The target is the transcription factor Pcc1 from the DPANN group: MKFRSKLSVYDDPATLHNVFSPEIEERARSQVSLKKAKGHVEFDIKADDAVAFRATVNSLMKLLLVFEKMKVLADGK

The starting binder is a nanobody, numbered sequentially along its chain: QVQLVETGGGLVQPGGSLRLSCTASGFTVSNHIMTWYRQAPGKQRELVAVISSYKNYTNYTDSVRGRFTISRDNTKNMVYLQMNSLKPEDTAVYYCNVVLLDSWGQGTQVTVSS

A model of the two together, with the target as the first chain:
């Protein structure tokens, strides 16, 4: 059973891409790639099984939650 | 093998200062988002501070903003938390964490008591 997902994050695409690019690692049973688009970043997630898919999504969500906290400071609010 | 070791905790009076250190091995801190969390007795673990690998972005929970400073030393592969103007409410076990690798240290106790 293979999984595919695309997550669009509507925020500063340059900052998102630069912050997340060093964090993205190739995994044995999954891949994550980043694409900058106008007004958002797309995370293209592919996994060979449900366990790998869940692990990849969980890791990505943890990073996005921390980024959201960081962005509040950068905006001065 | 990924390992995080926190040091620098202790007993301090209100208004005092401490610097916590986090020694990392098995990965390079400069390439990752690093965080400090704390857990007070009877409370959930809460995010205290974060530092990004990009543009040295930092953020803090509101209760410590202006008093705590997160930093890192890439040559020593270490992360620091400078804690100033300490209050009894800052009493907790402090944990260093690397978000992507979901790895935690054993924590270091900070006690602020008059």
């Amino acid at each position: 059973m293979k999984f595919r997902s695309k997550l669009s994050v509507y925020d500063d695409p340059a900052t998102l891409h630069n912050v997340f690019s060093p964090e993205i690692e190739e995994r044995a049973r999954s891949q994550v790639s980043l694409k900058k688009a106008k007004g958002h970043v797309e995370f293209d997630i592919k996994a060979d099984d449900a366990v790998a898919f869940r692990a990849t999504v969980n890791s990505l969500m943890k990073l996005l939650l921390v980024f959201e906290k960081m962005k509040v400071l950068a905006d001065g609010k | 093998q990924v390992q995080l070791v926190e040091t620098g905790g202790g007993l301090v009076q209100p208004g005092g200062s401490l610097r916590l250190s986090c020694t990392a091995s098995g990965f390079t801190v400069s390439n990752h988002i690093m965080t400090w969390y704390r857990q007070a007795p009877g409370k959930q673990r809460e995010l205290v501070a974060v530092i990004s690998s990009y543009k040295n972005y930092t953020n803090y929970t509101d209760s410590v903003r202006g008093r705590f400073t997160i930093s890192r030393d890439n040559t020593k592969n270490m992360v620091y938390l400078q804690m100033n103007s300490l209050k009894p409410e800052d009493t907790a076990v402090y944990y260093c964490n690397v978000v992507l690798l979901d790895s935690w240290g054993q924590g270091t106790q900070v006690t602020v008591s008059s």

All structures and binding effects described here come from computation rather than measurement.

## Mutant 1: positions 59 and 100

The binder receives aspartate in place of Asn59 in CDR2 and glycine in place of Leu100 in CDR3. The starting design has no reliable pose, so neither old residue has known contacts.

Predicted affinity decreases. The mutant's pose is also uncertain, leaving no structural explanation, and the starting sequence remains the working design.

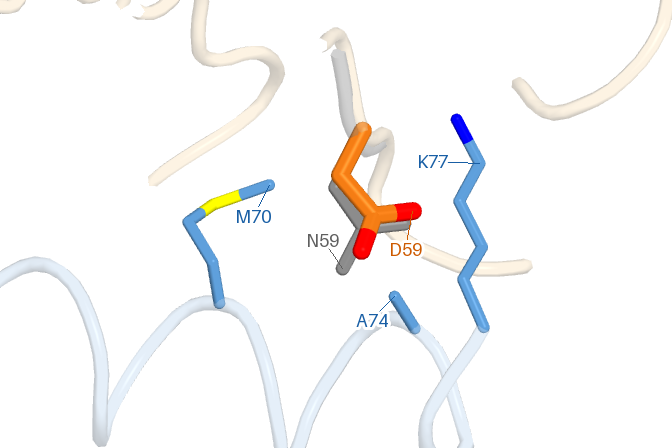
Aspartate in place of Asn59, with the old binder laid onto the new pose, shows the old side chain in gray, the new in orange and target Met70, Ala74 and Lys77 in blue. Only one of the repeated predictions is pictured each time, with dashes for its possible hydrogen bonds; some don't hold up in repeat predictions, and the text doesn't count them.

## Mutant 2: positions 53 and 58

CDR2 takes methionine in place of Ser53 and valine in place of Thr58, again with no dependable contacts to compare.

Predicted affinity is essentially unchanged. The binder still finds no convincing position on the target, and neither change is kept.

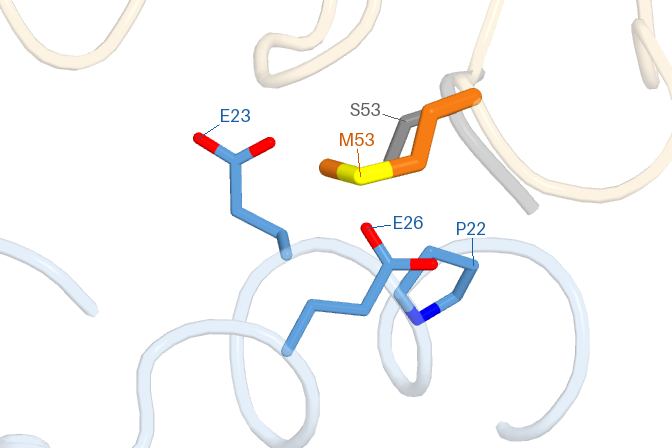
Methionine in place of Ser53 is shown with target Pro22, Glu23 and Glu26, the old binder laid onto the new pose.

## Mutant 3: positions 99 and 100

CDR3 receives proline in place of Val99 and tyrosine in place of Leu100, two residues without established partners.

Predicted affinity increases, and this becomes the working design. A defined pose appears, with Pro99 against target Leu63 and Val66. Tyr100 lies against target Glu23, Ile24, Ser59, Leu60 and Leu63, and its backbone hydrogen-bonds to Ser59. The ring probably fills a partly hydrophobic site while proline stiffens the loop, though their contributions cannot be separated.

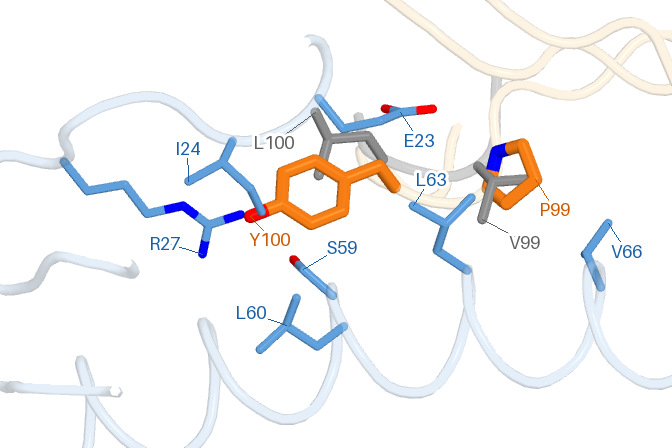
Proline in place of Val99 and tyrosine in place of Leu100 appear with target Glu23, Ile24, Ser59, Leu60, Leu63 and Val66.

## Mutant 4: positions 57 and 100

This mutant has leucine in place of Tyr57, a CDR2 residue resting on target Val72, Leu73 and Ala74, and histidine in place of Tyr100, which spans target Glu23, Ile24, Ser59, Leu60 and Leu63.

The result is a decrease in predicted affinity, and both tyrosines stay. Leu57 reaches only target Leu73. His100 gains hydrogen bonds to target Glu23 but loses Ile24 and Leu60. The added polar contacts apparently fail to repay the packing lost at the two positions.

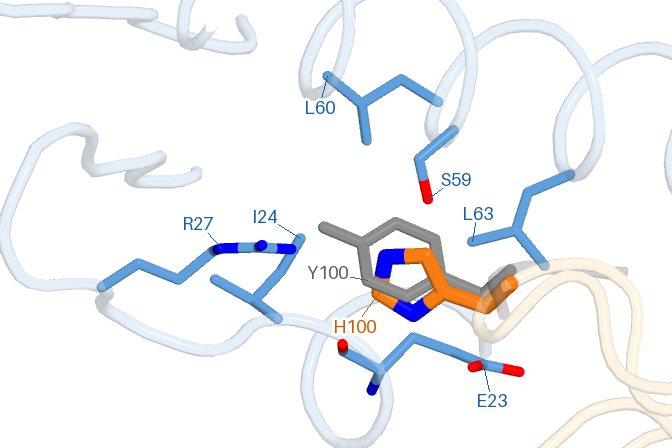
Histidine in place of Tyr100 is drawn with target Glu23, Ile24, Ser59, Leu60 and Leu63.

## Mutant 5: positions 35 and 59

The changes are valine in place of Thr35 in CDR1 and arginine in place of Asn59. The threonine grazes target Val66, while the asparagine touches target Met70 and hydrogen-bonds to the backbone of Met70 and Lys71.

Predicted affinity increases greatly, and both changes enter the working design. Val35 packs against target Val66, and Arg59 stretches along target Met70, Leu73, Ala74 and Asp75. The pose shifts: binder Tyr60 forms a backbone-to-backbone hydrogen bond with target Ala74 and touches Gly76, and binder Arg65 meets Ala74. Binder Leu47 and Tyr57 give up contacts with target Met70 and Leu73, respectively. A broader hold on the target's C-terminal tail plausibly drives the gain, although valine may share the credit.

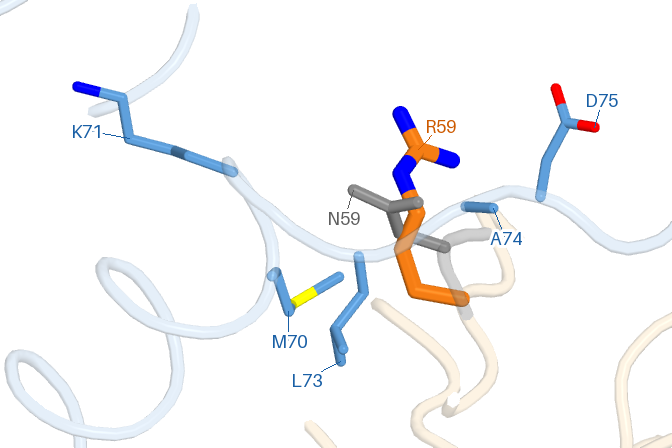
Arginine in place of Asn59 appears with target Met70, Lys71, Leu73, Ala74 and Asp75.

## Mutant 6: positions 58 and 100

Here the binder carries valine in place of Thr58, which brushes target Ala74 and Asp75, and arginine in place of Tyr100, whose contacts include target Ile24 and Leu60.

Predicted affinity decreases sharply, so the working design stands. Val58 has no stable partner. Arg100 hydrogen-bonds to target Ser59 and the Glu23 backbone, but leaves Ile24 and Leu60 and approaches target Arg27. Binder Asn31 and His32 also lose hydrogen bonds. Repulsion between the arginines probably compounds the loss of hydrophobic packing.

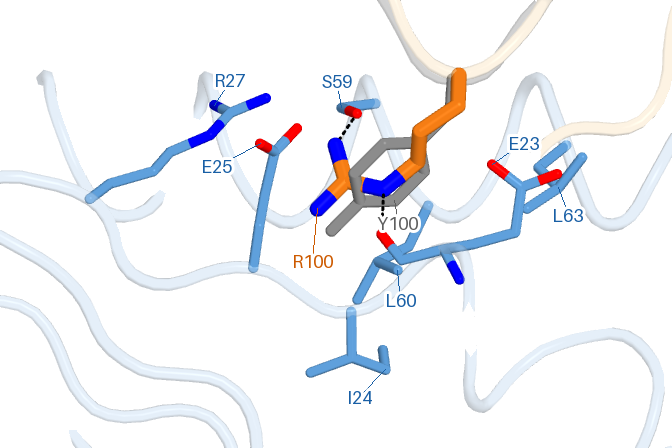
Arginine in place of Tyr100 is shown with target Glu23, Ile24, Arg27, Ser59, Leu60 and Leu63.

## Mutant 7: positions 99 and 100

CDR3 takes alanine in place of Pro99, now lying against target Lys62 and Val66, and tryptophan in place of Tyr100, in the site lined by target Ile24, Leu60 and Leu63.

A large decrease in predicted affinity follows, and neither change is kept. Trp100 retains the tyrosine's partners and adds target Arg27, while Ala99 touches only target Leu63. Hydrogen bonds from binder His32 to target Glu25 and from binder Tyr54 to target Asn18 disappear. Losing proline may loosen the loop, or the bulkier ring may displace its neighbors.

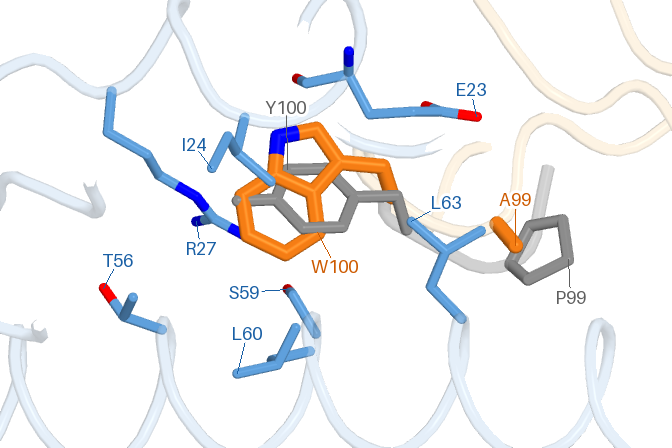
Alanine in place of Pro99 and tryptophan in place of Tyr100 appear with target Glu23, Ile24, Arg27, Ser59, Leu60 and Leu63.

## Mutant 8: positions 31, 52 and 57

This mutant combines arginine in place of Asn31 in CDR1 with leucine in place of Ser52 and isoleucine in place of Tyr57 in CDR2. Asn31 touches target Pro22 and shares a backbone hydrogen bond with Glu23. Ser52 skims target Val19 and Met70, and Tyr57 now only skims Met70.

Predicted affinity increases, and all three join the working design. Arg31 forms a salt bridge with target Glu25 and hydrogen-bonds to the backbone of Pro22 and Ile24. Leu52 packs against target Met70, while Ile57 has no lasting contact. Charge pairing and added hydrophobic burial are both plausible sources of the gain.

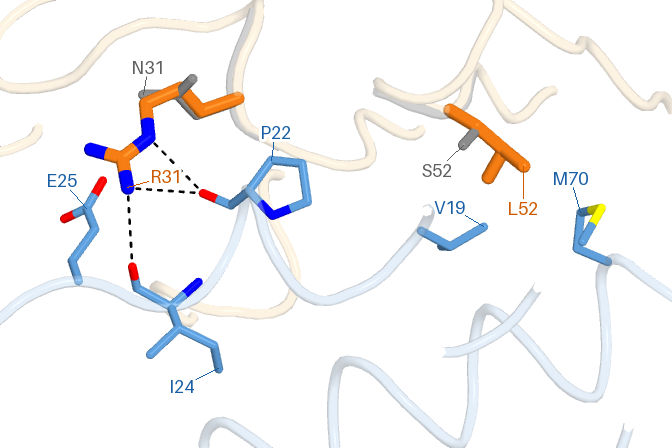
Arginine in place of Asn31 and leucine in place of Ser52 are drawn with target Val19, Pro22, Ile24, Glu25 and Met70.

## Mutant 9: positions 54, 59 and 101

The binder receives threonine in place of Tyr54, alanine in place of Arg59 and isoleucine in place of Leu101. Tyr54 covers target Asn18 and Val19 and hydrogen-bonds to Asn18. Arg59 runs from target Met70 to Asp75, and Leu101 grazes target Glu25.

Predicted affinity decreases, and the changes are dropped. Thr54 scarcely reaches the target, Ala59 retains only Met70, and Ile101 makes no steady contact. Binder Tyr60 also releases the tail. Despite a few new contacts elsewhere, shortening two long side chains probably removes too much interface.

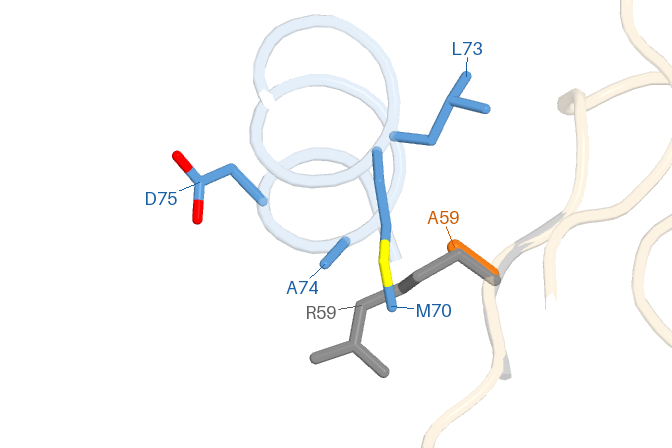
Alanine in place of Arg59 is shown with target Met70, Leu73, Ala74 and Asp75.

## Mutant 10: positions 53 and 100

The changes are phenylalanine in place of Ser53, which lightly touches target Val19 and Pro22, and asparagine in place of Tyr100, which reaches target Ile24 and Leu60.

Again predicted affinity decreases, leaving the working design as it is. Phe53 rests on target Pro22. Asn100 hydrogen-bonds to target Glu23 but misses Ile24 and Leu60, and binder Arg31 loses its bonds to the target backbone. As with histidine, a smaller polar group seems to leave the site underfilled.

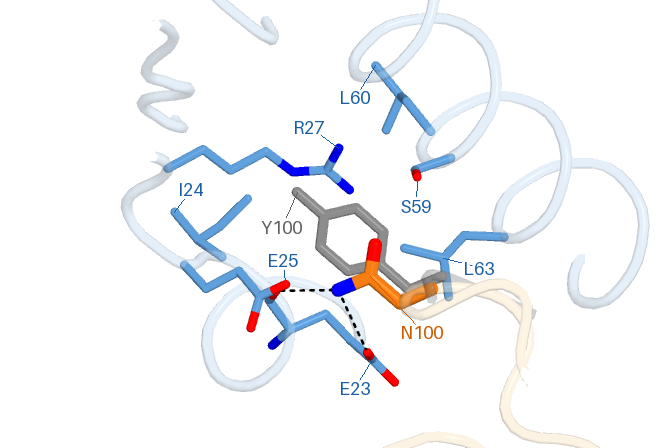
Asparagine in place of Tyr100 appears with target Glu23, Ile24, Ser59, Leu60 and Leu63.

## Mutant 11: positions 59 and 99

This mutant has tryptophan in place of Arg59, which lies along target Met70 and the tail, and aspartate in place of Pro99, which contacts target Lys62 and Val66.

Predicted affinity decreases steeply, and the mutant is set aside. No reliable pose remains, so contacts cannot explain the loss. A rigid ring may fit the tail poorly, or a charge may be costly beside target Val66.

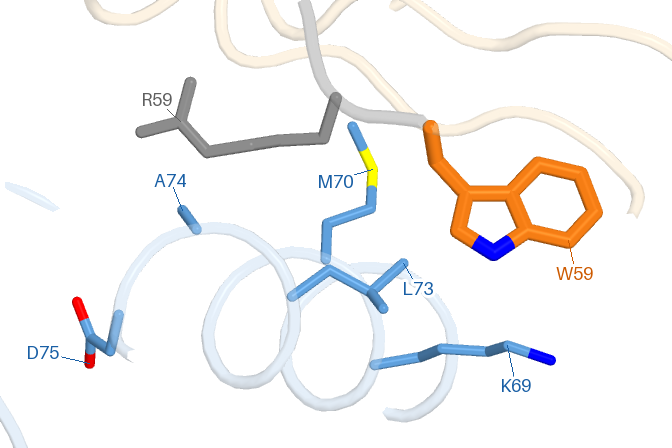
Tryptophan in place of Arg59 is drawn with target Lys69, Met70, Leu73, Ala74 and Asp75.

## Mutant 12: positions 53, 58 and 100

The binder takes methionine in place of Ser53, alanine in place of Thr58 and leucine in place of Tyr100. The serine brushes target Val19 and Pro22, the threonine brushes Ala74 and Asp75, and the tyrosine sits against Ile24, Leu60 and their neighbors.

With these changes predicted affinity decreases, and none is retained. Met53 packs against target Pro22, and Ala58 stays marginal. Leu100 gains target Arg27 but loses Ile24 and Leu60, while binder Arg31 and His32 shed several hydrogen bonds. Hydrophobicity at position 100 appears insufficient without the reach of a large ring.

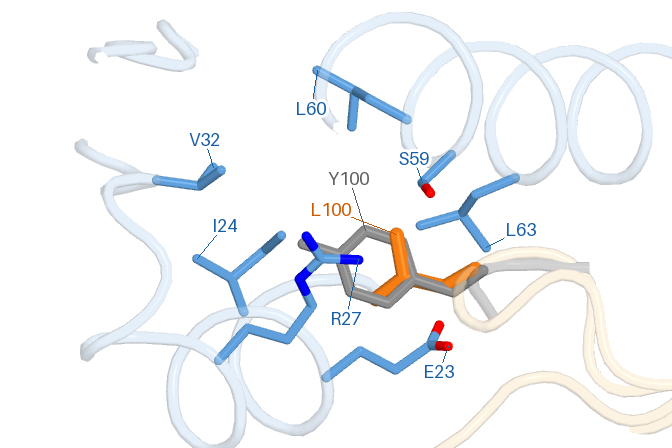
Leucine in place of Tyr100 is shown with target Glu23, Ile24, Arg27, Ser59, Leu60 and Leu63.

## Mutant 13: positions 31 and 59

Two starting residues return: asparagine in place of Arg31, the partner of target Glu25, and asparagine in place of Arg59, which contacts target Met70 and the tail.

Predicted affinity decreases, so both arginines stay. Asn31 makes only a backbone hydrogen bond with target Glu23. Asn59 reaches only target Met70, and binder Tyr60 again loses the tail. This supports the value of the arginines as a pair without showing which matters more.

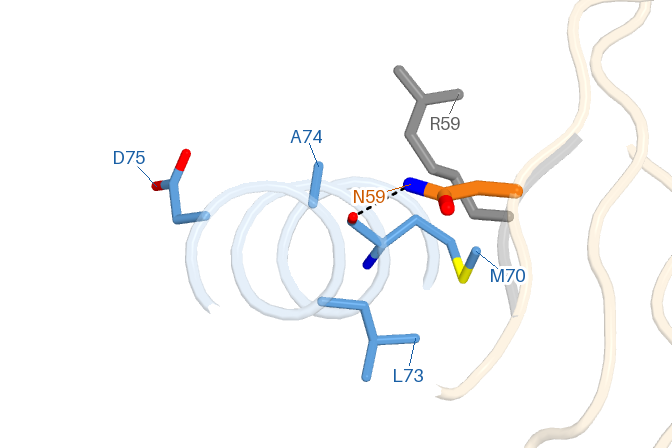
Asparagine in place of Arg59 appears with target Met70, Leu73, Ala74 and Asp75.

## Mutant 14: positions 99 and 100

CDR3 receives arginine in place of Pro99, beside target Lys62 and Val66, and phenylalanine in place of Tyr100, beside target Ile24, Leu60 and Leu63.

The decrease in predicted affinity is large, and the working design is retained. Phe100 preserves the tyrosine's contacts, but Arg99 brings a positive charge close to target Lys62. The pose shifts, and binder Arg31 and His32 lose hydrogen bonds. Repulsion and the missing proline are the likelier causes, though the tyrosine hydroxyl is not tested alone.

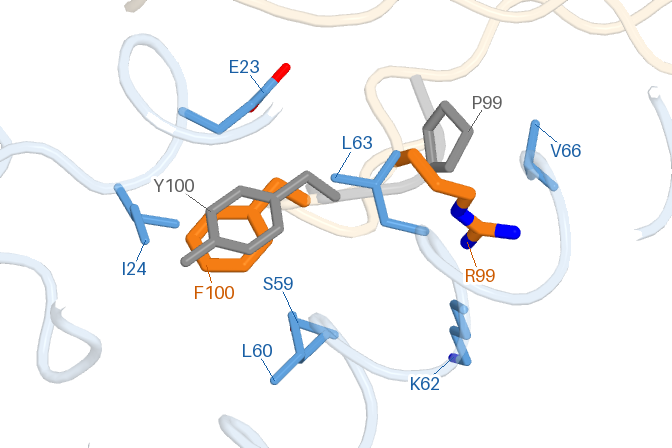
Arginine in place of Pro99 and phenylalanine in place of Tyr100 are drawn with target Glu23, Ile24, Leu60, Lys62, Leu63 and Val66.

## Mutant 15: positions 31 and 59

This mutant carries serine in place of Arg31, which engages target Pro22, Ile24 and Glu25, and lysine in place of Arg59, which covers target Met70, Leu73, Ala74 and Asp75.

Predicted affinity decreases, and neither change goes forward. Ser31 makes only glancing contact with target Pro22 and Glu23. Lys59 keeps target Met70 and Leu73 but not Ala74 or Asp75. Positive charge alone thus does not reproduce arginine's contacts, although the lost salt bridge at position 31 could also explain the result.

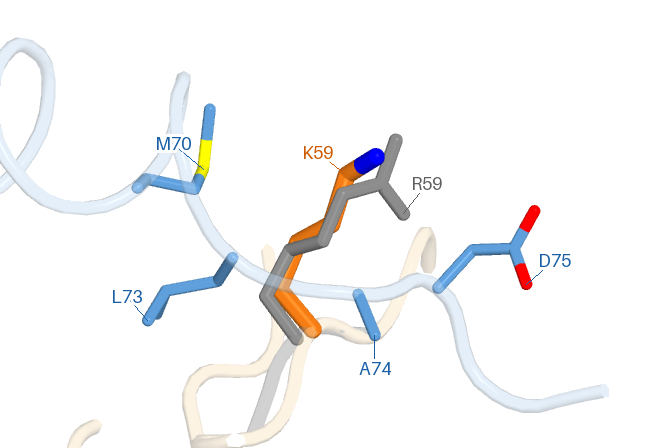
Lysine in place of Arg59 is shown with target Met70, Leu73, Ala74 and Asp75.

## Mutant 16: positions 50 and 102

The changes are threonine in place of Val50, a CDR2 residue against target Val66, and serine in place of Asp102, a CDR3 residue in a salt bridge with target Lys62.

Here predicted affinity decreases, and the working design stands. Thr50 touches target Met70 instead of Val66, and Ser102 offers target Lys62 only a neutral hydrogen bond. A hydroxyl on a hydrophobic surface and a lost charge pair may both contribute.

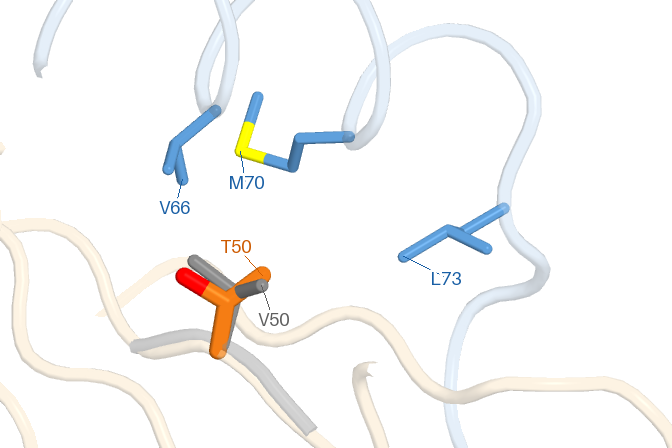
Threonine in place of Val50 appears with target Val66, Met70 and Leu73.

## The resulting design

The best design overall is mutant 8: QVQLVETGGGLVQPGGSLRLSCTASGFTVSRHIMVWYRQAPGKQRELVAVILSYKNITRYTDSVRGRFTISRDNTKNMVYLQMNSLKPEDTAVYYCNVPYLDSWGQGTQVTVSS

It carries Arg31, Val35, Leu52, Ile57, Arg59, Pro99 and Tyr100. Its predicted affinity is far above that of the start, and its interface is modelled with confidence.

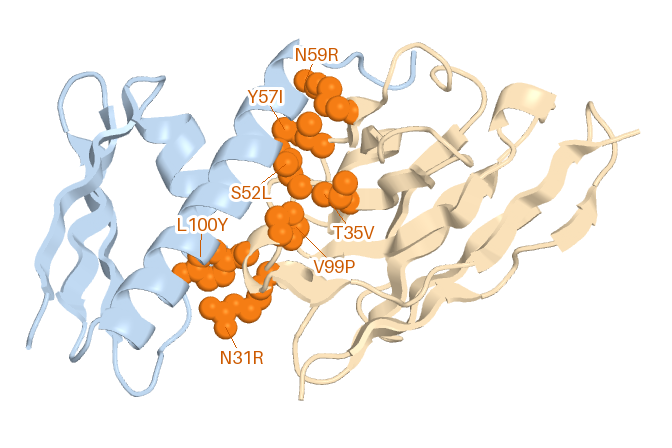
The whole complex shows the target in pale blue, the binder in pale orange and the side chains that differ from the start as orange spheres.

The predictions favor a hydrophobic center on the target's helices. Binder Pro99 lies against target Lys62 and Val66, while the ring of Tyr100 reaches target Ile24, Leu60 and Leu63. Nonpolar Ile33, Val50 and Leu52 cover target Val19, Leu63, Val66 and Met70.

Around this center, they favor long or polar side chains matched to their partners. Binder Arg31 pairs with target Glu25, His32 hydrogen-bonds to Glu23 and Glu25, Tyr54 bonds to Asn18, and Asp102 pairs with Lys62. Binder Arg59 extends along the target's tail, supported by framework residues Tyr60 and Arg65.

They disfavor replacing Pro99, putting smaller or charged residues at position 100, shortening the arginines at 31 and 59, and bringing positive charge near target Arg27 or Lys62. Since every mutant combines changes, these preferences are inferred from recurring patterns and paired effects.